Side-chain changes in a minibinder directed at bacterial FabZ

An arginine projects from a loop beside the β-strands that form the rest of this site on FabZ, the 3-hydroxyacyl-[acyl-carrier-protein] dehydratase of bacterial fatty acid synthesis. All structures and effects reported here are computed rather than measured.

Target sequence: MANSLNSIEICEIMDLLPHRYPFLLVDRVTDYEVEKSISAYKNITINEPCFTGHFPGQPIFPGVLILEALAQAAGVLGFKSMGASDKLYLFAGVDKARFKRPVVPGDRLQLDVEIIKERRGIWKFSGIASVDGDEVCVAEFMCAMRDM

Starting binder sequence: SEEEENRRLVRYWMRNLRELLREIDEARRRGASPAELYDDAEIAIAFAALIWARSGDPRYRRLAYRLMRRYGISMEMASERSR

Computed backbone of the complex, before any changes:
């Protein structure tokens, strides 16, 4: 166990999520509590393909990809909470998104997500992304998740 | 096929949205306040956003915005961000 009894390594994350390089944005889950919360991270490296265009000479991890990383962590939590075997995940919308600081190569992007509510396969989450203990992004977001 | 699965998803969401809207309407007739219905309205908006994103039907975009106004809910729908 890397950091907790409920950690999830990349191969299992790949079993839970359909995303693949370059759109899989969760490297490890360090802890989760079914139906409640998840902590995960992505290492931001100079090798991220987005840095070829965002921005030449000044690599900054795009805010939309921070939101996507939070949504993927939420997806892992949702599927673990459902016990699903065939999984559908679709992003519906975001609210109260704030981007507080730039994220750059060398940063470890910490992702912390809580379930706010679920009904009829629609889930609402609260997400916080942080680097070195400082919040870099906060948002609430909703998605459809179901066992297909 | 992917097209067949997409049509099935949209029909599933449409059914759930219709049922939820009936529940909301019934609760309103029994005197439920907008605050009591806020969470269900938010779920209905998410269904409308998903249907619009996958079907392209603008009636569901308009429905989502009507519900947002009625219940004081904000949401940036995924289709708005993708465009």
């Amino acid at each position: 166990m890397a950091n907790s009894l409920n950690s999830i390594e990349i191969c299992e994350i790949m079993d839970l999520l359909p995303h693949r390089y370059p759109f899989l944005l969760v490297d490890r889950v360090t802890d989760y509590e079914v139906e409640k919360s998840i902590s995960a991270y992505k290492n931001i490296t100079i090798n991220e393909p987005c840095f070829t265009g965002h921005f030449p000479g000044q690599p900054i991890f795009p805010g939309v990809l921070i939101l996507e990383a939070l949504a993927q962590a939420a997806g892992v939590l949702g599927f673990k909470s459902m016990g699903a075997s065939d999984k559908l995940y679709l992003f519906a919308g975001v609210d109260k998104a704030r981007f507080k600081r730039p994220v750059v190569p060398g940063d470890r992007l910490q992702l912390d997500v809580e379930i706010i509510k679920e009904r009829r396969g629609i889930w609402k989450f609260s997400g916080i992304a942080s680097v070195d203990g400082d919040e870099v992004c906060v948002a609430e977001f909703m998605c459809a998740m179901r066992d297909m | 096929s992917e097209e067949e699965e997409n049509r099935r998803l949209v029909r599933y969401w449409m059914r759930n949205l219709r049922e939820l809207l009936r529940e909301i309407d019934e609760a309103r007739r029994r005197g439920a306040s907008p605050a009591e219905l806020y969470d269900d309205a938010e779920i209905a908006i998410a269904f409308a956003a998903l249907i619009w994103a996958r079907s392209g039907d603008p009636r569901y975009r308009r429905l989502a915005y009507r519900l947002m106004r009625r219940y004081g809910i904000s949401m940036e729908m995924a289709s708005e961000r993708s465009r």

The binder has 83 residues, so any higher residue number belongs to the target. Its helices 1 and 2 face the target's loop arginine, Arg120, along with the basic Lys117, Arg119 and Lys124 and a nonpolar surface that includes Leu90, Ile122 and Met142. Its C-terminal loop follows the target strand from Phe91 to Asp95. Each step modifies the baseline, the best design so far, and swaps carry forward only where stated.

Step 1. E5R+I43T+E76Q+S82Q alters binder Ile43, which rests against target Arg119 and Ile122, and Glu76, which pairs with the Val94 backbone. Glu5 only grazes Met148, and Ser82 has no lasting contact. With these swaps present, the binder's hold is predicted to stay about the same. Thr43 and Gln76 keep the old contacts, while Arg5 meets target Met148 and binder Leu50 reaches Leu90. Threonine's branched shape may let it substitute for isoleucine.

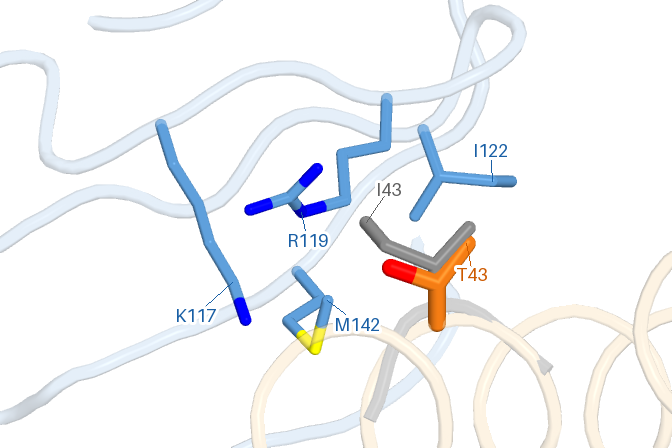
I43T is shown near target Arg119 and Ile122, with the old side chain gray, the new one orange and target residues blue. Here and below, any dashes link polar atoms that lie close in one sampled model; only those that persist from model to model count as bonds in the text.

Step 2. D39W+D40E+E42L+A78V changes the helix 2 acids that pair with target Lys117, Arg119 and Lys124, plus loop Ala78, which hydrogen-bonds to the Ala92 backbone. The result is predicted to be a far poorer binder than the baseline. Glu40 retains Arg119, but the lysine salt bridges disappear, as do the loop's hydrogen bonds to Ala92 and Asp95. Lost charge pairing and a disturbed loop may both contribute.

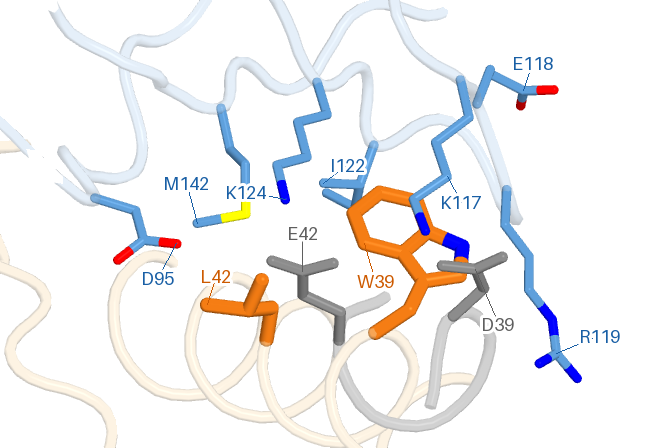
D39W and E42L are shown with target residues including Lys117, Lys124 and Met142.

Step 3. M68N changes a binder helix 3 residue that has no persistent target contact. The predicted effect is a looser hold. Asn68 also stays off the target, and binder Glu76 loses its packing against Val94. The contacts do not readily explain the decline, though asparagine, a poor helix former, may unsettle the binder's fold.

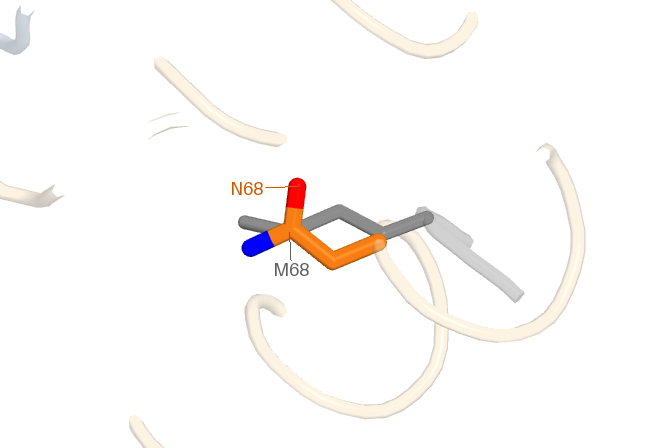
M68N is shown with no target residue near enough to draw.

Step 4. E19D+F47M+R54G+S74N alters binder Glu19, paired with target Arg120; Phe47, against Arg120 and Ile122; Arg54, against Leu90; and Ser74, hydrogen-bonded to Asp95. In silico, affinity is on par with the baseline. Met47 keeps its predecessor's partners, while the other swapped positions largely let go. Binder Trp13 shifts from Leu90 to Gly121 and Ile122, and Leu50 picks up Leu90, which may compensate.

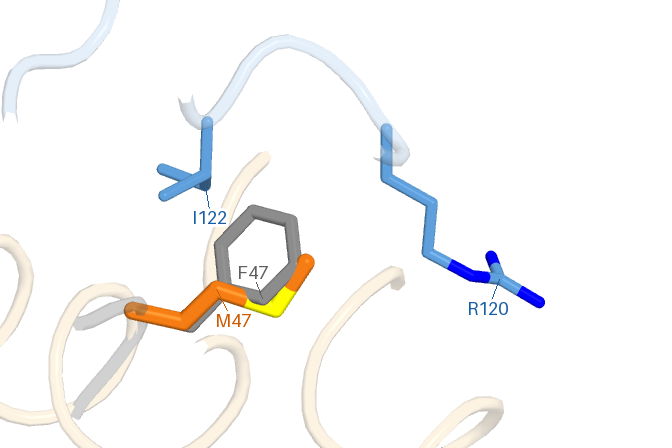
F47M is shown beside target Arg120 and Ile122.

Step 5. I43V shortens the helix 2 side chain lying against target Arg119 and Ile122. Predicted binding is essentially unchanged. Val43 gives up Arg119 but still meets Ile122, suggesting that a smaller branched residue suffices here.

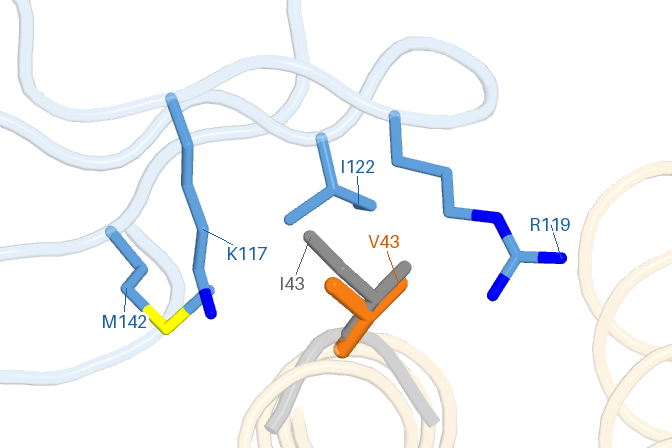
I43V is shown among target Lys117, Arg119, Ile122 and Met142.

Step 6. L9E+N16E+I43A+M75F replaces binder Leu9, against target Leu88; Asn16, hydrogen-bonded to Arg120; Ile43, against Arg119 and Ile122; and Met75, against Gly93 and Met142. The variant shows a large loss of predicted affinity. The swapped positions keep their partners, Glu16 forms a salt bridge with Arg120, and Phe75 adds Ala92, but binder Glu42 no longer packs against Lys124 or Met142. Crowding by Phe75 or a charge beside nonpolar Leu88 could be responsible, though neither is isolated.

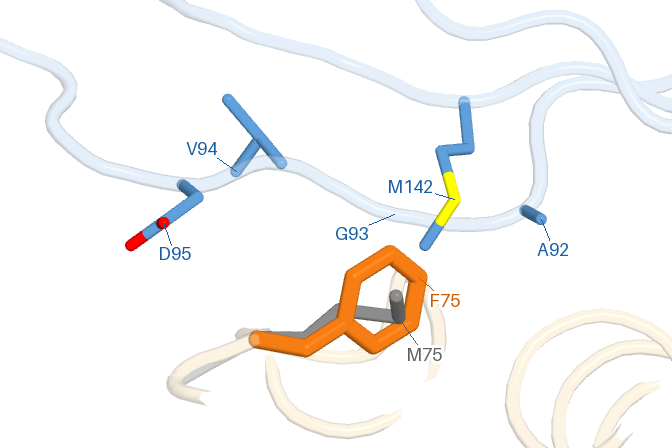
M75F is shown beside the target's Ala92 to Asp95 segment and Met142.

Step 7. D39L replaces the helix 2 aspartate that forms a salt bridge with target Lys117. With this swap present, the binder's hold is expected to loosen sharply. Leu39 touches Lys117 and Lys124 but cannot pair with their charges. Because the swap stands alone, it suggests that the carboxylate matters more than nonpolar contact here.

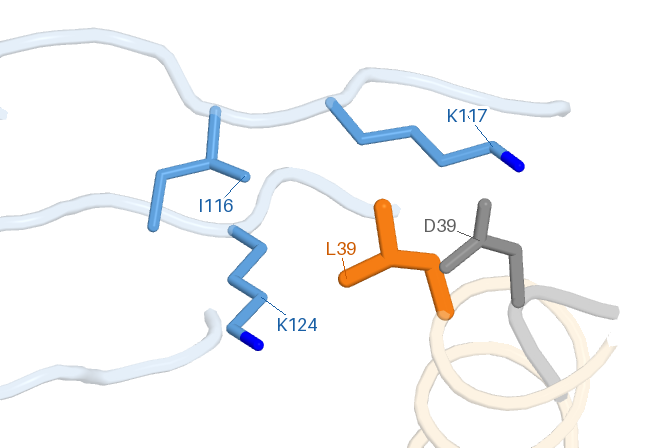
D39L is shown with target Ile116, Lys117 and Lys124.

Step 8. N16Q+E76R+M77P+S82F alters binder Asn16, hydrogen-bonded to target Arg120; Glu76, paired with Val94; Met77, which brushes Ala92 and Gly93; and the unengaged Ser82. The prediction is a poorer binder than the baseline. The hydrogen bonds survive, but packing is lost between Arg76 and Val94, Glu42 and Lys124, and Ala46 and Met142. Proline may constrain the loop unfavorably, although its effect cannot be separated from the others.

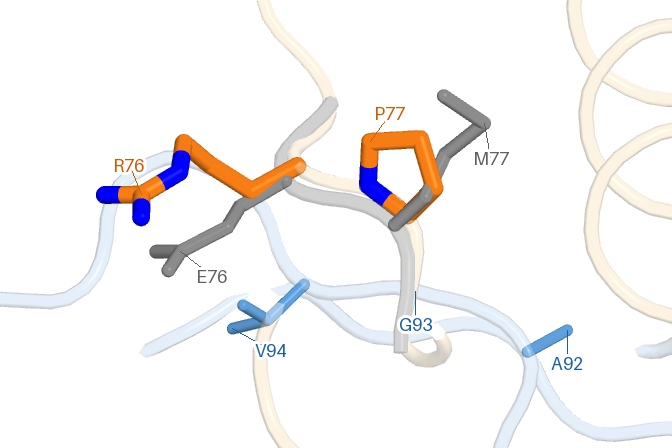
E76R and M77P are shown along target Ala92, Gly93 and Val94.

Step 9. E76R alone reverses the charge of the loop residue that lies against target Val94 and bonds to its backbone. The modelled hold is neither tighter nor looser. Arg76 loses the packing but keeps the hydrogen bond, which probably depends little on the side chain. This swap by itself does not account for step 8.

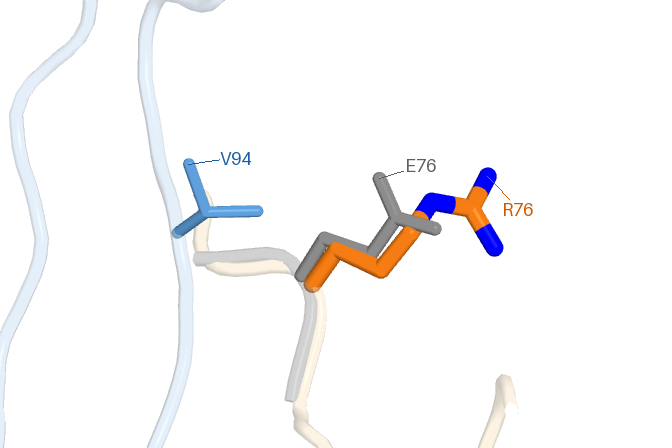
E76R is shown next to target Val94.

Step 10. S74T adds a methyl group to the loop serine that hydrogen-bonds to target Asp95. Computed affinity is about level with the baseline. Thr74 preserves the bond, presumably through its hydroxyl, and binder Glu76 loses its Val94 packing at no evident cost.

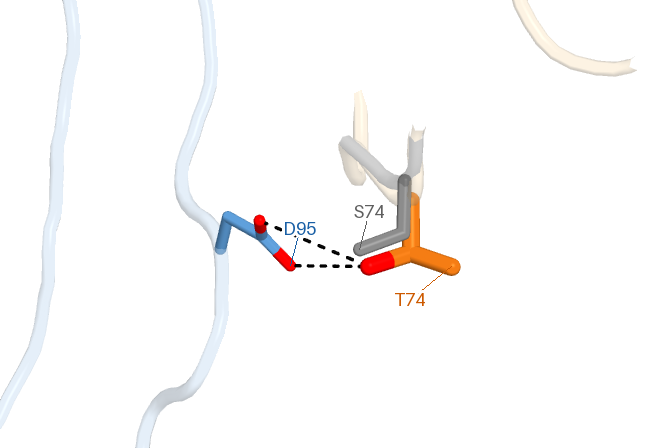
S74T is shown next to target Asp95.

Step 11. L50W enlarges the helix 2 leucine seated on target Ala92 and Ala144. Predicted binding is severely impaired. The binder cannot be placed reliably, so no new contacts can be described. The space above these alanines is probably too tight for an indole ring.

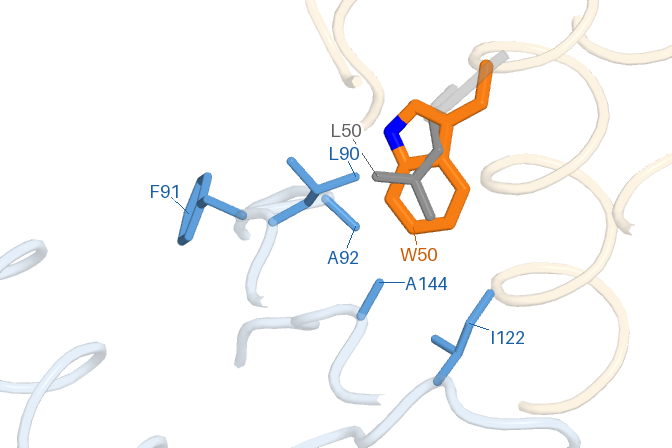
L50W is shown with target residues including Leu90, Ala92 and Ala144.

Step 12. N16E+I43V+S74T+M75L alters binder Asn16 and Ser74, hydrogen-bonded to target Arg120 and Asp95 respectively; Ile43, against Arg119 and Ile122; and Met75, against Gly93 and Met142. The variant gains predicted affinity and becomes the baseline. Glu16 forms a salt bridge with Arg120, which binder Val43 and Leu20 now also touch. Leu75 adds Val94, Thr74 keeps Asp95, and binder Glu23 releases Arg119. Since I43V and S74T are each neutral alone, the gain plausibly comes from the new charge pair, the leucine's fit or the combination. Step 6 shows that Glu16 does not guarantee a gain.

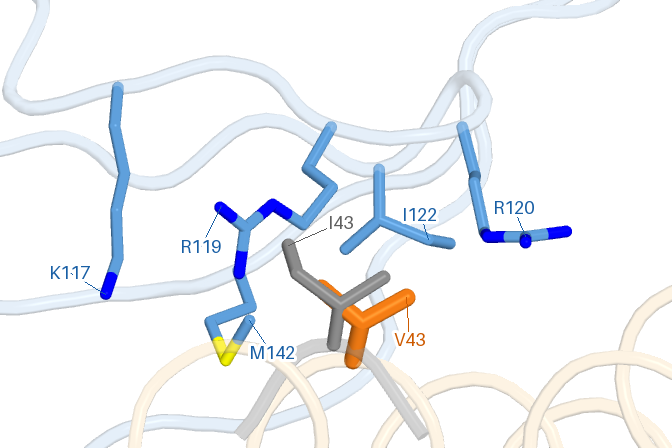
I43V is shown with target residues including Arg119, Arg120 and Ile122.

Step 13. E42W+F47D+M77F+A78F replaces binder Glu42, paired with target Lys117 and Lys124; Phe47, against Arg120 and Ile122; Met77, skimming Ala92 and Gly93; and Ala78, on Phe91 and the Ala92 backbone. With these swaps present, the hold is predicted to loosen greatly. No dependable bound arrangement emerges. Lost salt bridges, a charge beside Ile122 and added loop bulk are all possible causes.

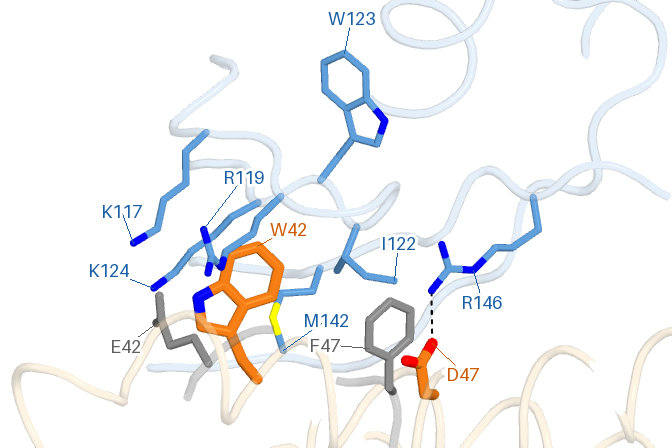
E42W and F47D are shown with target residues including Lys117, Ile122 and Lys124.

Step 14. E76R, now on the step 12 baseline, again changes the residue paired with target Val94. The variant is expected to bind about as well as the baseline. Arg76 keeps both the backbone bond and the packing, with small adjustments elsewhere. Charge again appears unimportant at this position.

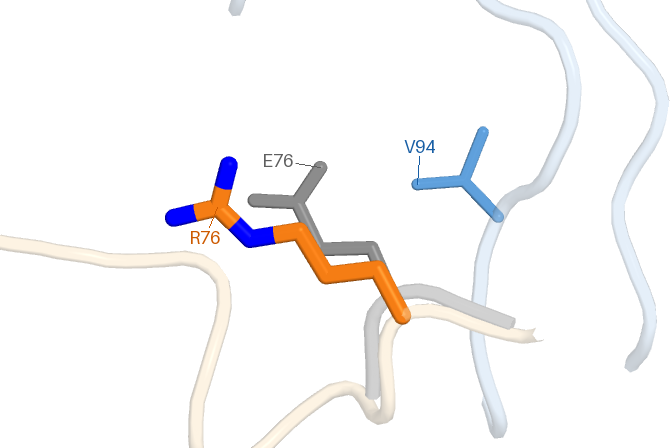
E76R is shown alongside target Val94.

Step 15. Y12S removes a helix 1 ring that only grazes target Arg120 in the baseline. The predicted hold is essentially unaffected. Ser12 hydrogen-bonds to target Arg146, which may offset whatever the ring contributes.

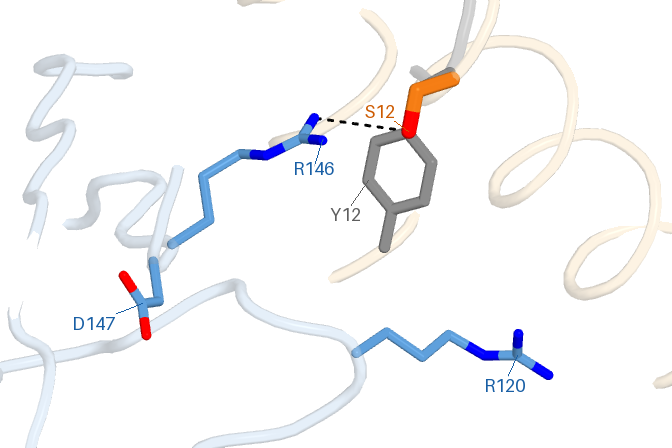
Y12S is shown with target Arg120, Arg146 and Asp147.

Step 16. M77L changes the loop methionine that lightly contacts target Ala92 and Gly93. In silico, affinity declines relative to the baseline. Leu77 makes the same marginal contacts, while binder Glu23 regains Arg119 and Ala78 settles against Ala92. The contacts do not explain the result; methionine may better support the loop's shape.

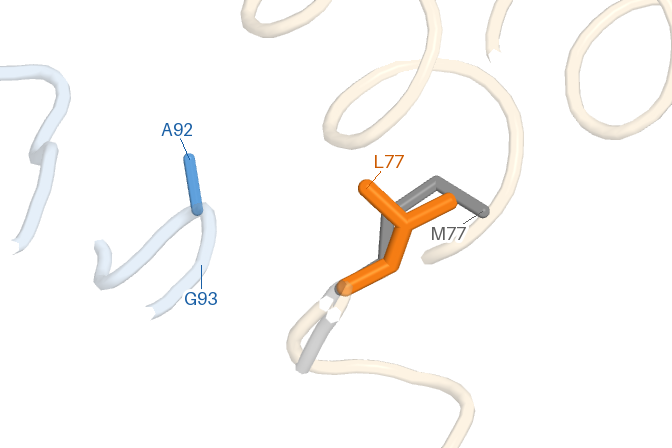
M77L is shown beside target Ala92 and Gly93.

Step 17. L9N+E16W+F47Y+L75I alters binder Leu9, against target Leu88 and Arg146; Glu16, paired with Arg120; Phe47, against Arg120 and Ile122; and Leu75, against Gly93, Val94 and Met142. Modelled binding is strongly impaired. Asn9 and Trp16 scarcely reach the target and Ile75 loses Val94, although Tyr47 bonds to the Arg120 backbone and binder Asp40 pairs with that arginine. Weaker anchoring of helix 1 is a likely contributor.

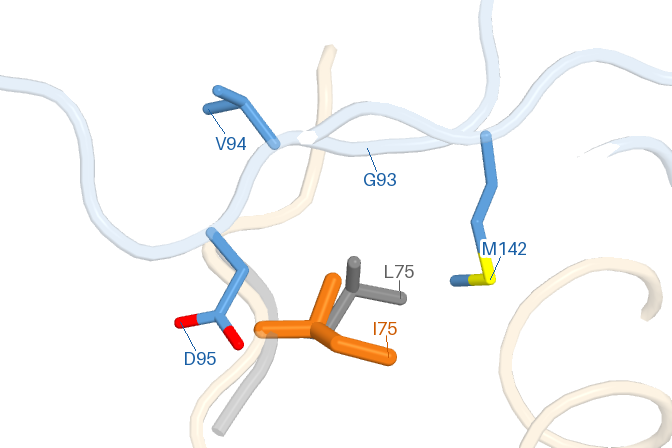
L75I is shown with target Gly93, Val94, Asp95 and Met142.

Step 18. E23R+D39G+L75F+A78L replaces binder Glu23 and Asp39, paired with target Arg120 and Lys117 respectively; Leu75, against Gly93, Val94 and Met142; and Ala78, bonded to the Ala92 backbone. The variant shows a large drop in predicted affinity. Arg23 puts a positive charge near Arg120, Gly39 forfeits its salt bridge, Phe75 trades Val94 for Ala92, and Leu78 loses the backbone bond. Charge mismatch and loop crowding probably combine, echoing steps 2 and 7.

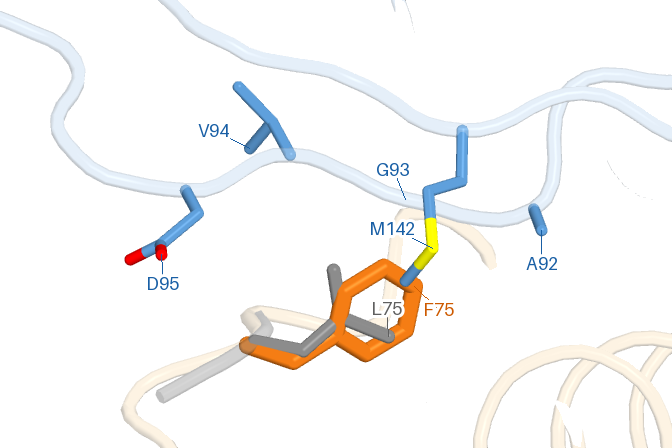
L75F is shown beside the target's Ala92 to Asp95 segment and Met142.

Step 19. W13F puts a smaller ring in place of the helix 1 tryptophan resting on target Leu90. With this swap present, the hold is predicted to tighten, and the swap is kept. Phe13 contacts Leu88 and Ala144 as well as Leu90. Binder Tyr12 gains a hydrogen bond to Arg146, while Leu50 gives up Ala144. The phenyl ring appears to fit this nonpolar patch more closely.

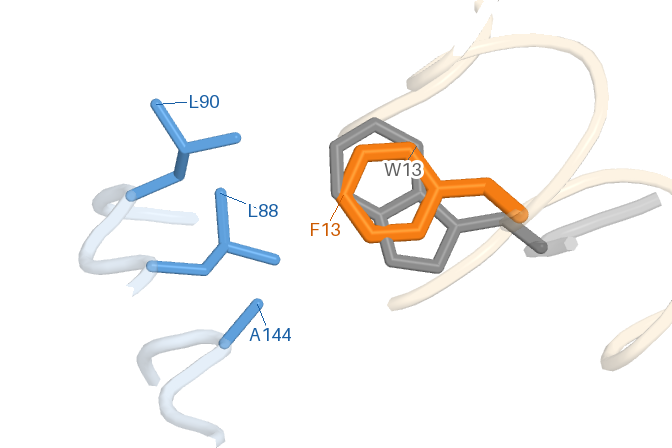
W13F is shown with target Leu88, Leu90 and Ala144.

The best design overall carries W13F+N16E+I43V+S74T+M75L, from steps 12 and 19. It is predicted to bind better than the starting design, and its interface is modelled with confidence.

Final binder sequence: SEEEENRRLVRYFMRELRELLREIDEARRRGASPAELYDDAEVAIAFAALIWARSGDPRYRRLAYRLMRRYGITLEMASERSR

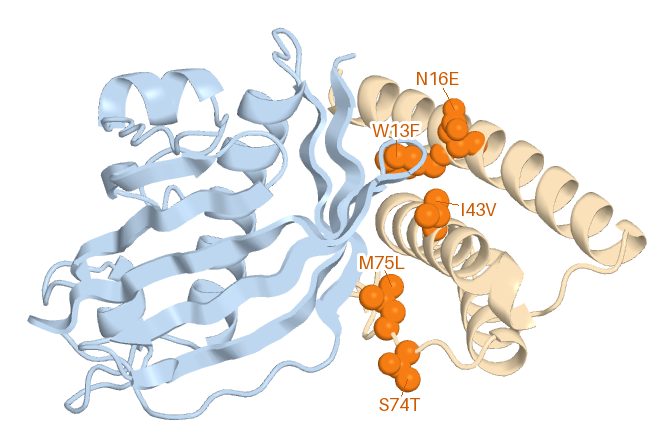
The final complex is shown with the target pale blue, the binder pale orange and side chains that differ from the start as orange spheres.

Against this target, the predictions favor acids facing the basic residues: binder Asp39 and Glu42 toward the Lys117 and Lys124 patch, and Glu16, Glu23 and Asp40 toward Arg119 and Arg120. The evidence is clearest for Asp39, where a single swap to leucine is very costly. On the nonpolar surface, they favor phenylalanine over tryptophan at binder position 13 and leucine over tryptophan at 50. Target Ile122 is covered by valine or isoleucine at 43 and a nonpolar residue such as phenylalanine at 47.

In the binder loop, the favored arrangement has a hydroxyl at 74 for target Asp95, leucine at 75, methionine at 77 and alanine at 78, with backbone bonds to target Val94 and Ala92. Binder positions 12 and 76 tolerate the single swaps tried, whereas Met68 and Met77 are best retained despite little or no target contact. The predictions argue against stripping the acids at 39 and 42, placing positive charge near Arg120, putting an aromatic ring at 75 or enlarging Ala78, although all of these except the Asp39 change are seen only alongside other swaps.